# A nanobody against a Mesorhizobium transcriptional repressor

A tyrosine projecting from a helix marked the chosen site on the target, a transcriptional repressor from Mesorhizobium sp. Around it lay hydrophobic and charged helical residues, with an arginine and a phenylalanine on nearby strands.

Target sequence: MPRRNQQLVLGALARSERPMGAYELLELLRQEGLRSPLQIYRALDRLIEEGLVHRIESLSAFALCVHSECTHGRAAFAICANCGRASEVHDPALERVLRRIARRQGFRTKSATVELSGLCEACAHA

Starting nanobody: DVQLVESGGGLVNPGGSLRLSCAASGRSVSDLSVGWFRQAPGKEREFVVAISRDGSTKDAVSLEGRFTISRDNAKNTVYLQINSLRPEDTAVYYCASNSLRTDVDLADEEVYEYWGQGTLVTVSS

In silico complex, binder last:
Amino acid sequence: MPRRNQQLVLGALARSERPMGAYELLELLRQEGLRSPLQIYRALDRLIEEGLVHRIESLSAFALCVHSECTHGRAAFAICANCGRASEVHDPALERVLRRIARRQGFRTKSATVELSGLCEACAHA
Amino acid sequence: DVQLVESGGGLVNPGGSLRLSCAASGRSVSDLSVGWFRQAPGKEREFVVAISRDGSTKDAVSLEGRFTISRDNAKNTVYLQINSLRPEDTAVYYCASNSLRTDVDLADEEVYEYWGQGTLVTVSS
Repeated sequence: MPRRNQQLVLGALARSERPMGAYELLELLRQEGLRSPLQIYRALDRLIEEGLVHRIESLSAFALCVHSECTHGRAAFAICANCGRASEVHDPALERVLRRIARRQGFRTKSATVELSGLCEACAHA
Repeated sequence: DVQLVESGGGLVNPGGSLRLSCAASGRSVSDLSVGWFRQAPGKEREFVVAISRDGSTKDAVSLEGRFTISRDNAKNTVYLQINSLRPEDTAVYYCASNSLRTDVDLADEEVYEYWGQGTLVTVSS
């Protein structure tokens, strides 16, 4: 059932503090009856369309996105280079800067992604 | 709801060139990722080349760049240009597509939703 697969994928991502790849999700969810990467990708495609999931480009992996900017094709994440944890970054000033830059260039933005790579608080103090 | 029809196969001499066509219906090729696969007699089907929705391409390294994919949105058709043909290129060539918006490994045949019936290319020896 397509909606069951979406809920399984969303649930797996919700329980993880790290982004997960499609084949990692398939292996995790194989016991739930998902047998092919197409089932995972269809679920992810739907979840991304609904603004609930975002692809982390630098990791080729997927993470929950709870902020409304994901439904508008905009997302920002801070990714720990040590533990792999990804946190959604929300700052209205970032959006304003990106719009100003595009306006100055005469550029009509369809989507924007910002990925910060560094150390989370825990890993920076370890 | 997507149909794919390959054409352009036939008998060719070694060293020659051939262009295969994959005509799509039911959806615009600009909304599809399209891949070409081939299956030689007695062998497993293998990836040749693909074009993503955004126009980027991926090819099998072992084919040494002899295979080029292109897309014509006006004709709703994807082409496979095969150059410097060799007897080992003899195979049935299939086009396949998916409408996924998520980037996927286009070399993995399991990510494709729709498949054509294939067109035979025979390279004489």

The nanobody met this tyrosine, Y41, and its neighbours through CDR3. Numbering is sequential along each chain, and all residues named from 98 upward belong to that loop. Structures and effects alike came from computation, not experiment. Each step was made on, and compared with, the best design so far, called the parent sequence.

## Step 1: R101P and T102L

Both original residues hydrogen-bonded to target D45 through their backbones. T102 also did so through its hydroxyl, and it rested against Y41 and F62. The substitutions were predicted to be deleterious. No reliable binding pose emerged, leaving the cause open.

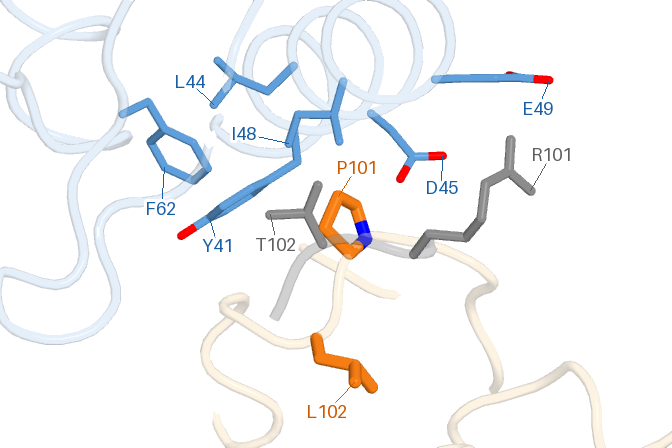
R101P and T102L laid onto the parent pose (old side chains gray, new ones orange), with target Y41, D45 and F62 in blue. The close-ups each come from a single predicted structure, whose polar contacts are dashed; the text follows the consensus of the predictions, so the two can differ.

## Step 2: D103Q and V104P

D103 formed a salt bridge with target R55 but sat near the like-charged E57, while V104 lay against Y41. The modelled interaction became much stronger, and this variant became the parent sequence.

Q103 hydrogen-bonded to both R55 and E57, and P104 kept the Y41 contact. T102 traded its hydrogen bonds to D45 for packing against L44 and D45 and a backbone bond to R55. A neutral amide probably relieved charge repulsion, and proline may have stiffened the loop, but their contributions were not separated.

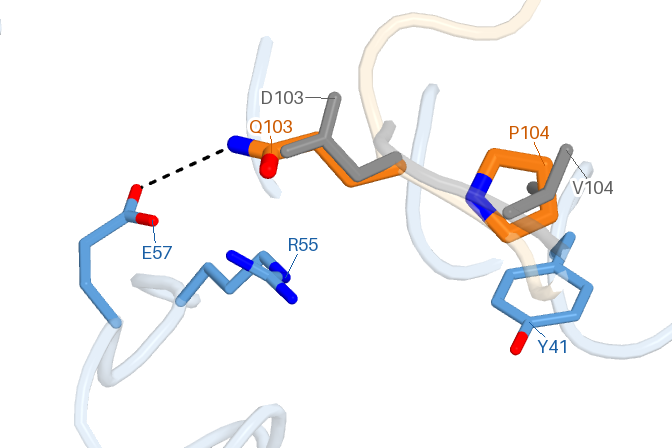
D103Q and V104P with target Y41, R55 and E57.

## Step 3: L100R and V111S

L100 lay across target Y41, R42 and D45, and V111 also touched Y41. A large predicted loss followed, and the nanobody could not be placed with confidence. Both substitutions removed hydrophobic surface beside Y41, and the new arginine may also have repelled R42.

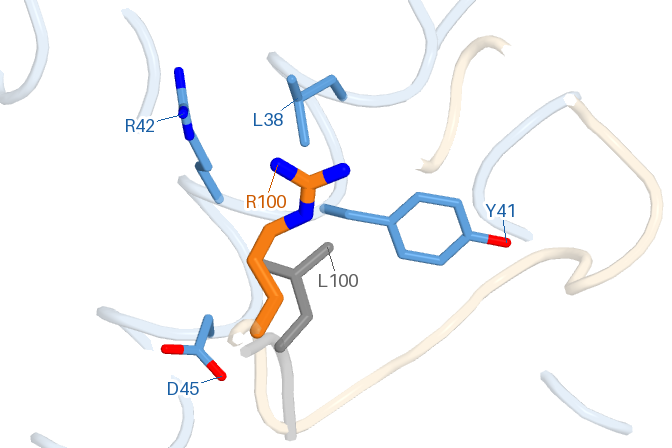
L100R laid onto the parent pose, with target L38, Y41, R42 and D45.

## Step 4: E110Q and Y112E

E110 rested on target P37, whereas Y112 only grazed L38. The modelled interface deteriorated sharply, with no dependable pose. These modest contacts did not explain so large an effect.

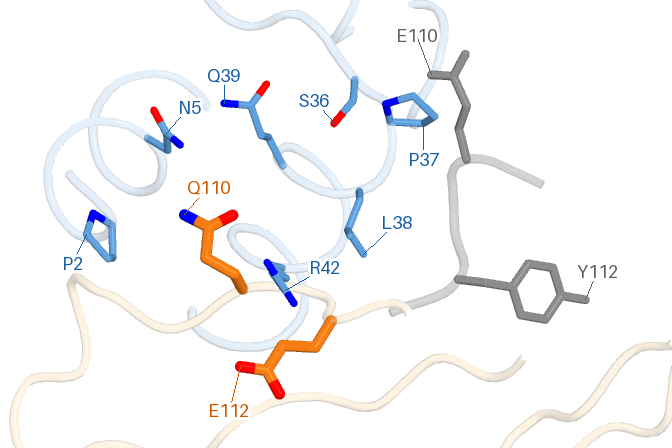
E110Q and Y112E laid onto the parent pose, near target P37, L38 and R42.

## Step 5: E113W

E113 leaned on target L38 and R42 and formed a salt bridge with the latter. With tryptophan there, predicted affinity decreased greatly. No convincing complex remained, plausibly because a bulky neutral ring had replaced the arginine's charge partner.

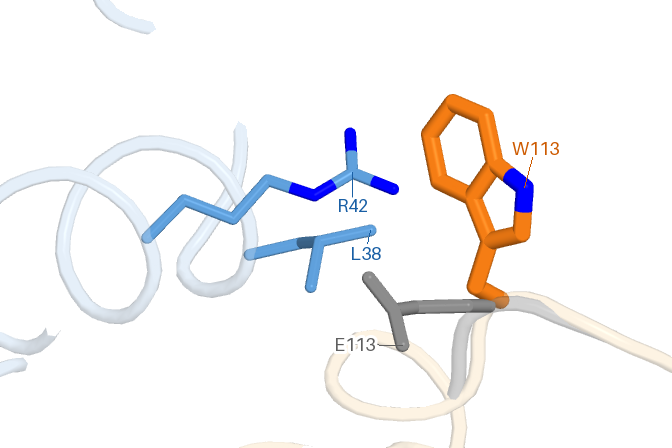
E113W laid onto the parent pose, with target L38 and R42.

## Step 6: T102Y and D105M

T102 sat among target Y41, L44, D45 and F62, while D105 brushed Y23 and Y41. The pair was predicted to be strongly deleterious. The binding mode became uncertain. Tyrosine may have been too large for the space, although the methionine could also have been responsible.

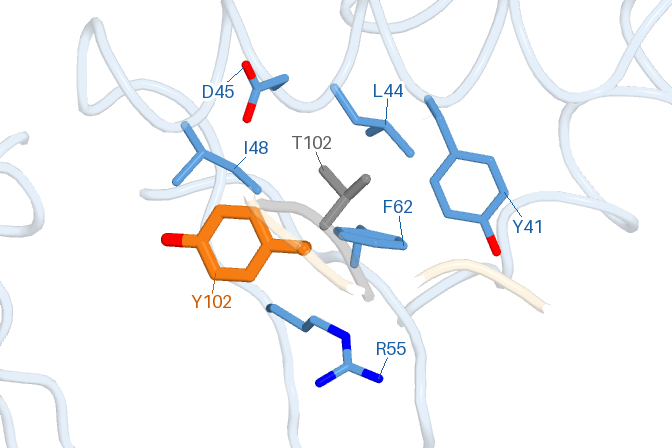
T102Y with target Y41, L44, D45, I48 and F62.

## Step 7: T102I

The same threonine, whose backbone also bonded to target R55, was now replaced alone. Predicted affinity increased, and I102 entered the parent sequence.

Isoleucine kept the threonine's packing, reached I48 and made a backbone hydrogen bond to D45. Nearby, Q103 exchanged its side-chain contacts for a backbone bond to R55, and L100 regained its starting contact with L38. Isoleucine is β-branched like threonine but nonpolar, which likely suited this largely hydrophobic patch.

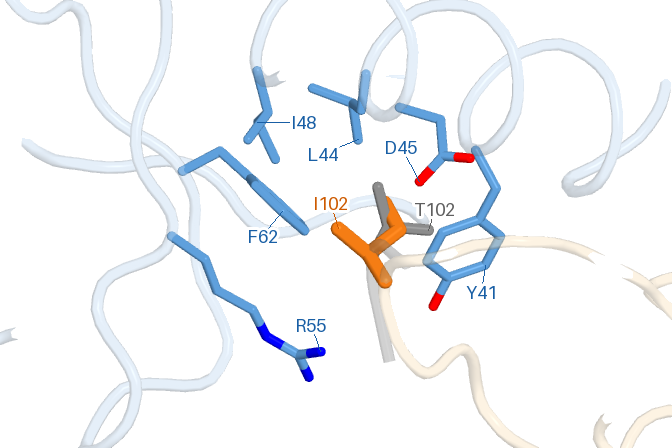
T102I with target Y41, L44, D45, I48 and F62.

## Step 8: R101I and P104V

R101 formed salt bridges with target D45 and E49, though it lay near the positive R46. P104 touched Y41. The modelled interaction became much weaker.

I101 kept the backbone bond to D45 without the salt bridges, and V104 still met Y41. Elsewhere, L100 lost L38, I102 lost L44 and V111 lost P37. This suggested a shift of the loop, which either substitution could have caused.

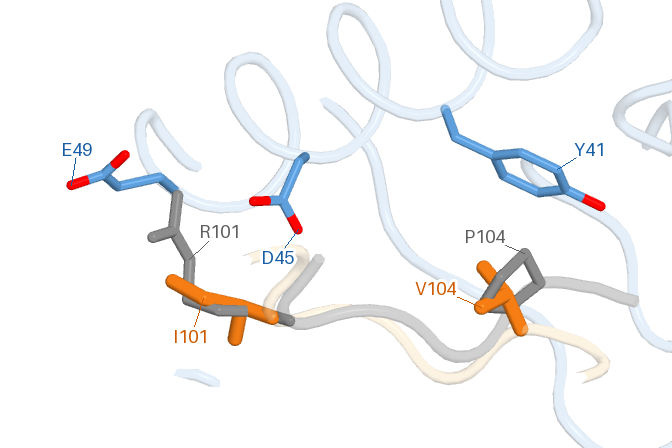
R101I and P104V with target Y41, D45 and E49.

## Step 9: Q103P and P104V

The backbone of Q103 bonded to target R55, next to the contact between P104 and Y41. The result was a predicted loss.

P103, which has no backbone NH, touched R55 without a hydrogen bond. The same packing against L38, L44 and P37 vanished as in step 8, hinting that proline at 104 helped to seat the loop.

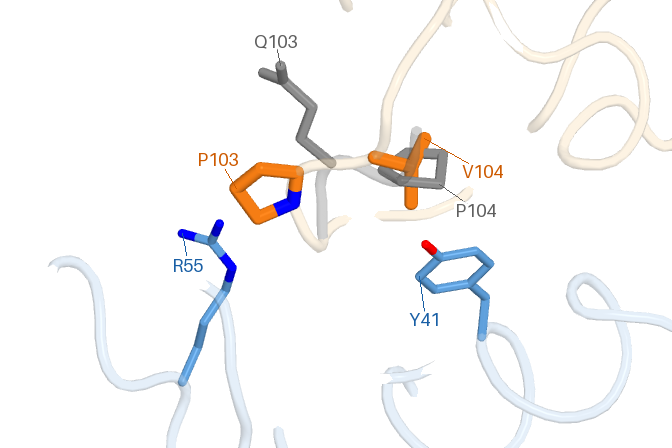
Q103P and P104V with target Y41 and R55.

## Step 10: V111A and E113T

V111 spanned target P37 and Y41, and E113 paired with R42. Predicted affinity fell steeply. Both shorter side chains scarcely reached the target, and the Q103 bond to R55 disappeared. Lost packing and the missing salt bridge may both have contributed.

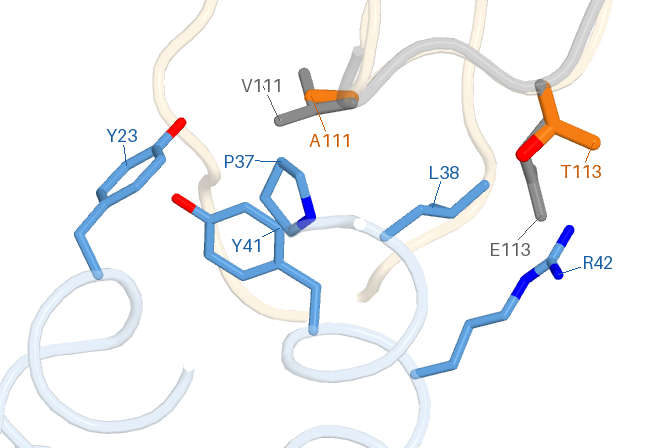
V111A and E113T with target P37, L38, Y41 and R42.

## Step 11: V111P

Here only the valine against target P37 and Y41 was changed. The modelled interface deteriorated severely and yielded no trustworthy pose. Since proline is similar in size and also nonpolar, its backbone constraint was a likely cause.

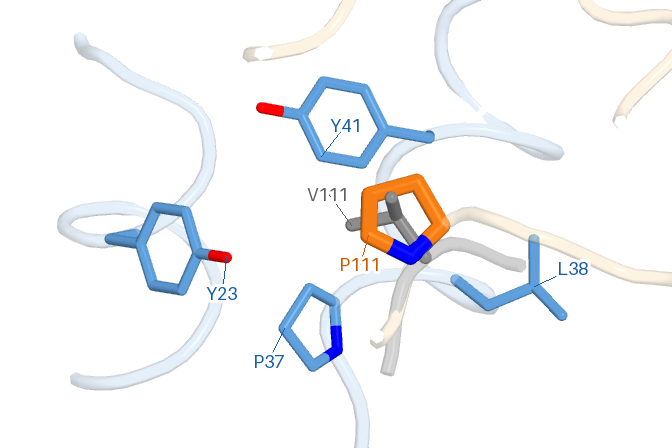
V111P with target Y23, P37, L38 and Y41.

## Step 12: L100E and P104Y

L100 covered target L38, Y41, R42 and D45, and P104 adjoined Y41. The substitutions brought a large predicted loss, with no well-defined complex. A carboxylate beside D45 may have been repelled, or exchanging proline for a large aromatic residue may have disturbed the loop.

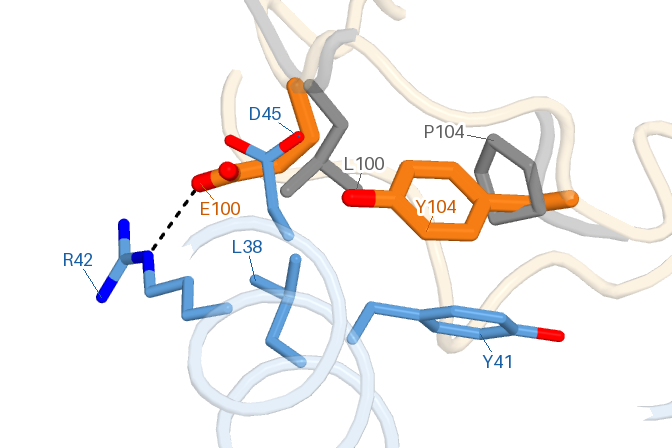
L100E and P104Y with target L38, Y41, R42 and D45.

## Step 13: T57K and R101P

Nanobody T57, in CDR2, had no consistent target contact, whereas R101 engaged target D45 and E49. The modelled interaction weakened.

K57 likewise found no steady partner. P101 touched D45 but lost the backbone bond and salt bridges, and L100 slipped off D45. The contacts pointed to the proline, although it was never tested alone.

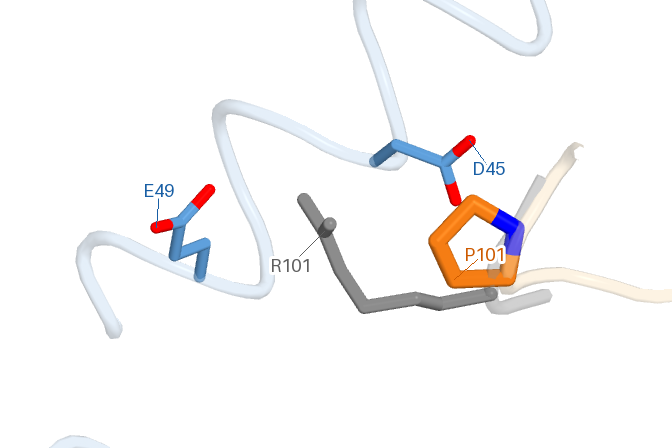
R101P with target D45 and E49.

## Step 14: R101H and E113D

Both original residues made salt bridges, R101 with target D45 and E49, and E113 with R42. The change was predicted to be about neutral, so the parent sequence stayed.

D113 still paired with R42, and H101 kept only the backbone bond to D45. The salt bridges at 101 thus seemed dispensable, unless the two substitutions offset each other.

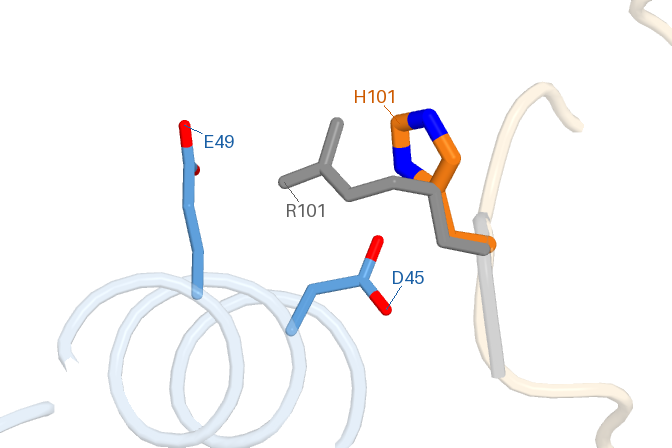
R101H with target D45 and E49.

## Step 15: N98V and E110R

N98 made no lasting contact, and E110 lay on target P37. The modelled interface improved, and both substitutions were carried forward.

V98 just reached L38 and R110 stayed on P37, while L100 lost L38 and I102 lost I48. The contacts did not account for the gain.

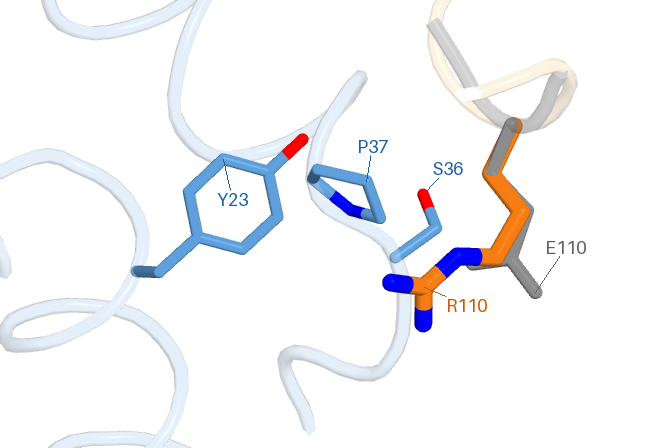
E110R with target Y23, S36 and P37.

## Step 16: V111A and Y112E

V111 sat against target P37 and Y41, and Y112 skimmed L38. Predicted affinity dropped sharply, and no pose could be assigned reliably. Each substitution had appeared in an earlier large loss, but neither was isolated. Alanine probably reduced packing, and Y112 may have supported the loop's shape.

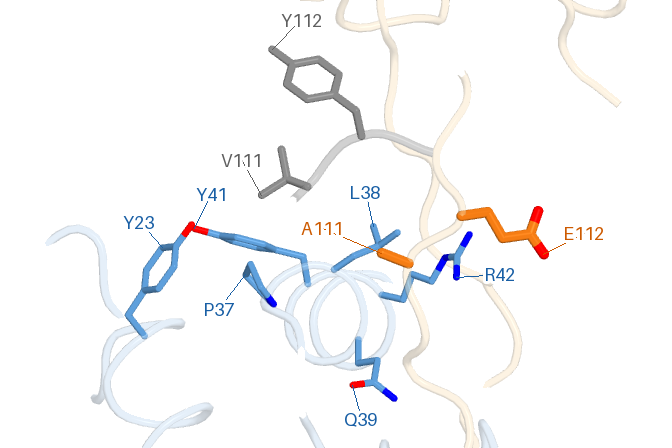
V111A and Y112E laid onto the parent pose, near target P37, L38 and Y41.

## Final design: N98V, T102I, D103Q, V104P and E110R

The best design came from step 15. Its modelled interaction was far stronger than that of the starting nanobody, although confidence in the interface was moderate.

Final sequence: DVQLVESGGGLVNPGGSLRLSCAASGRSVSDLSVGWFRQAPGKEREFVVAISRDGSTKDAVSLEGRFTISRDNAKNTVYLQINSLRPEDTAVYYCASVSLRIQPDLADERVYEYWGQGTLVTVSS

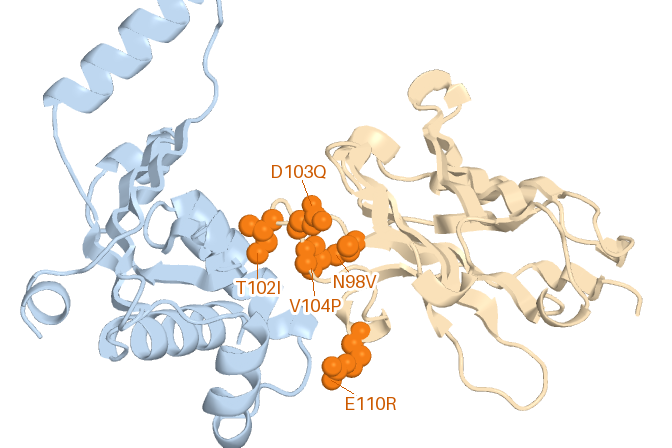
The final complex, with the target pale blue, the nanobody pale orange and substituted side chains as orange spheres.

## What the predictions favored

The predictions favored a CDR3 that surrounded target Y41 with compact nonpolar side chains: L100, I102, P104 and V111. The clearest preference was for isoleucine over threonine at 102, facing L44 and F62. Neutral Q103, near R55 and E57, was favored jointly with P104, as was V98 with R110.

The preferred polar contacts were backbone hydrogen bonds from positions 101–103 to D45 and R55, and an acidic residue at 113 opposite R42. D105 and D108 also met target Y23, but their importance was not established.

The substitutions to avoid were proline at 111 and tryptophan at 113. Paired changes also argued, less directly, against charge at 100, proline at 101 or 103, isoleucine at 101, leucine or tyrosine at 102, replacing P104, small residues at 111 and glutamate at 112.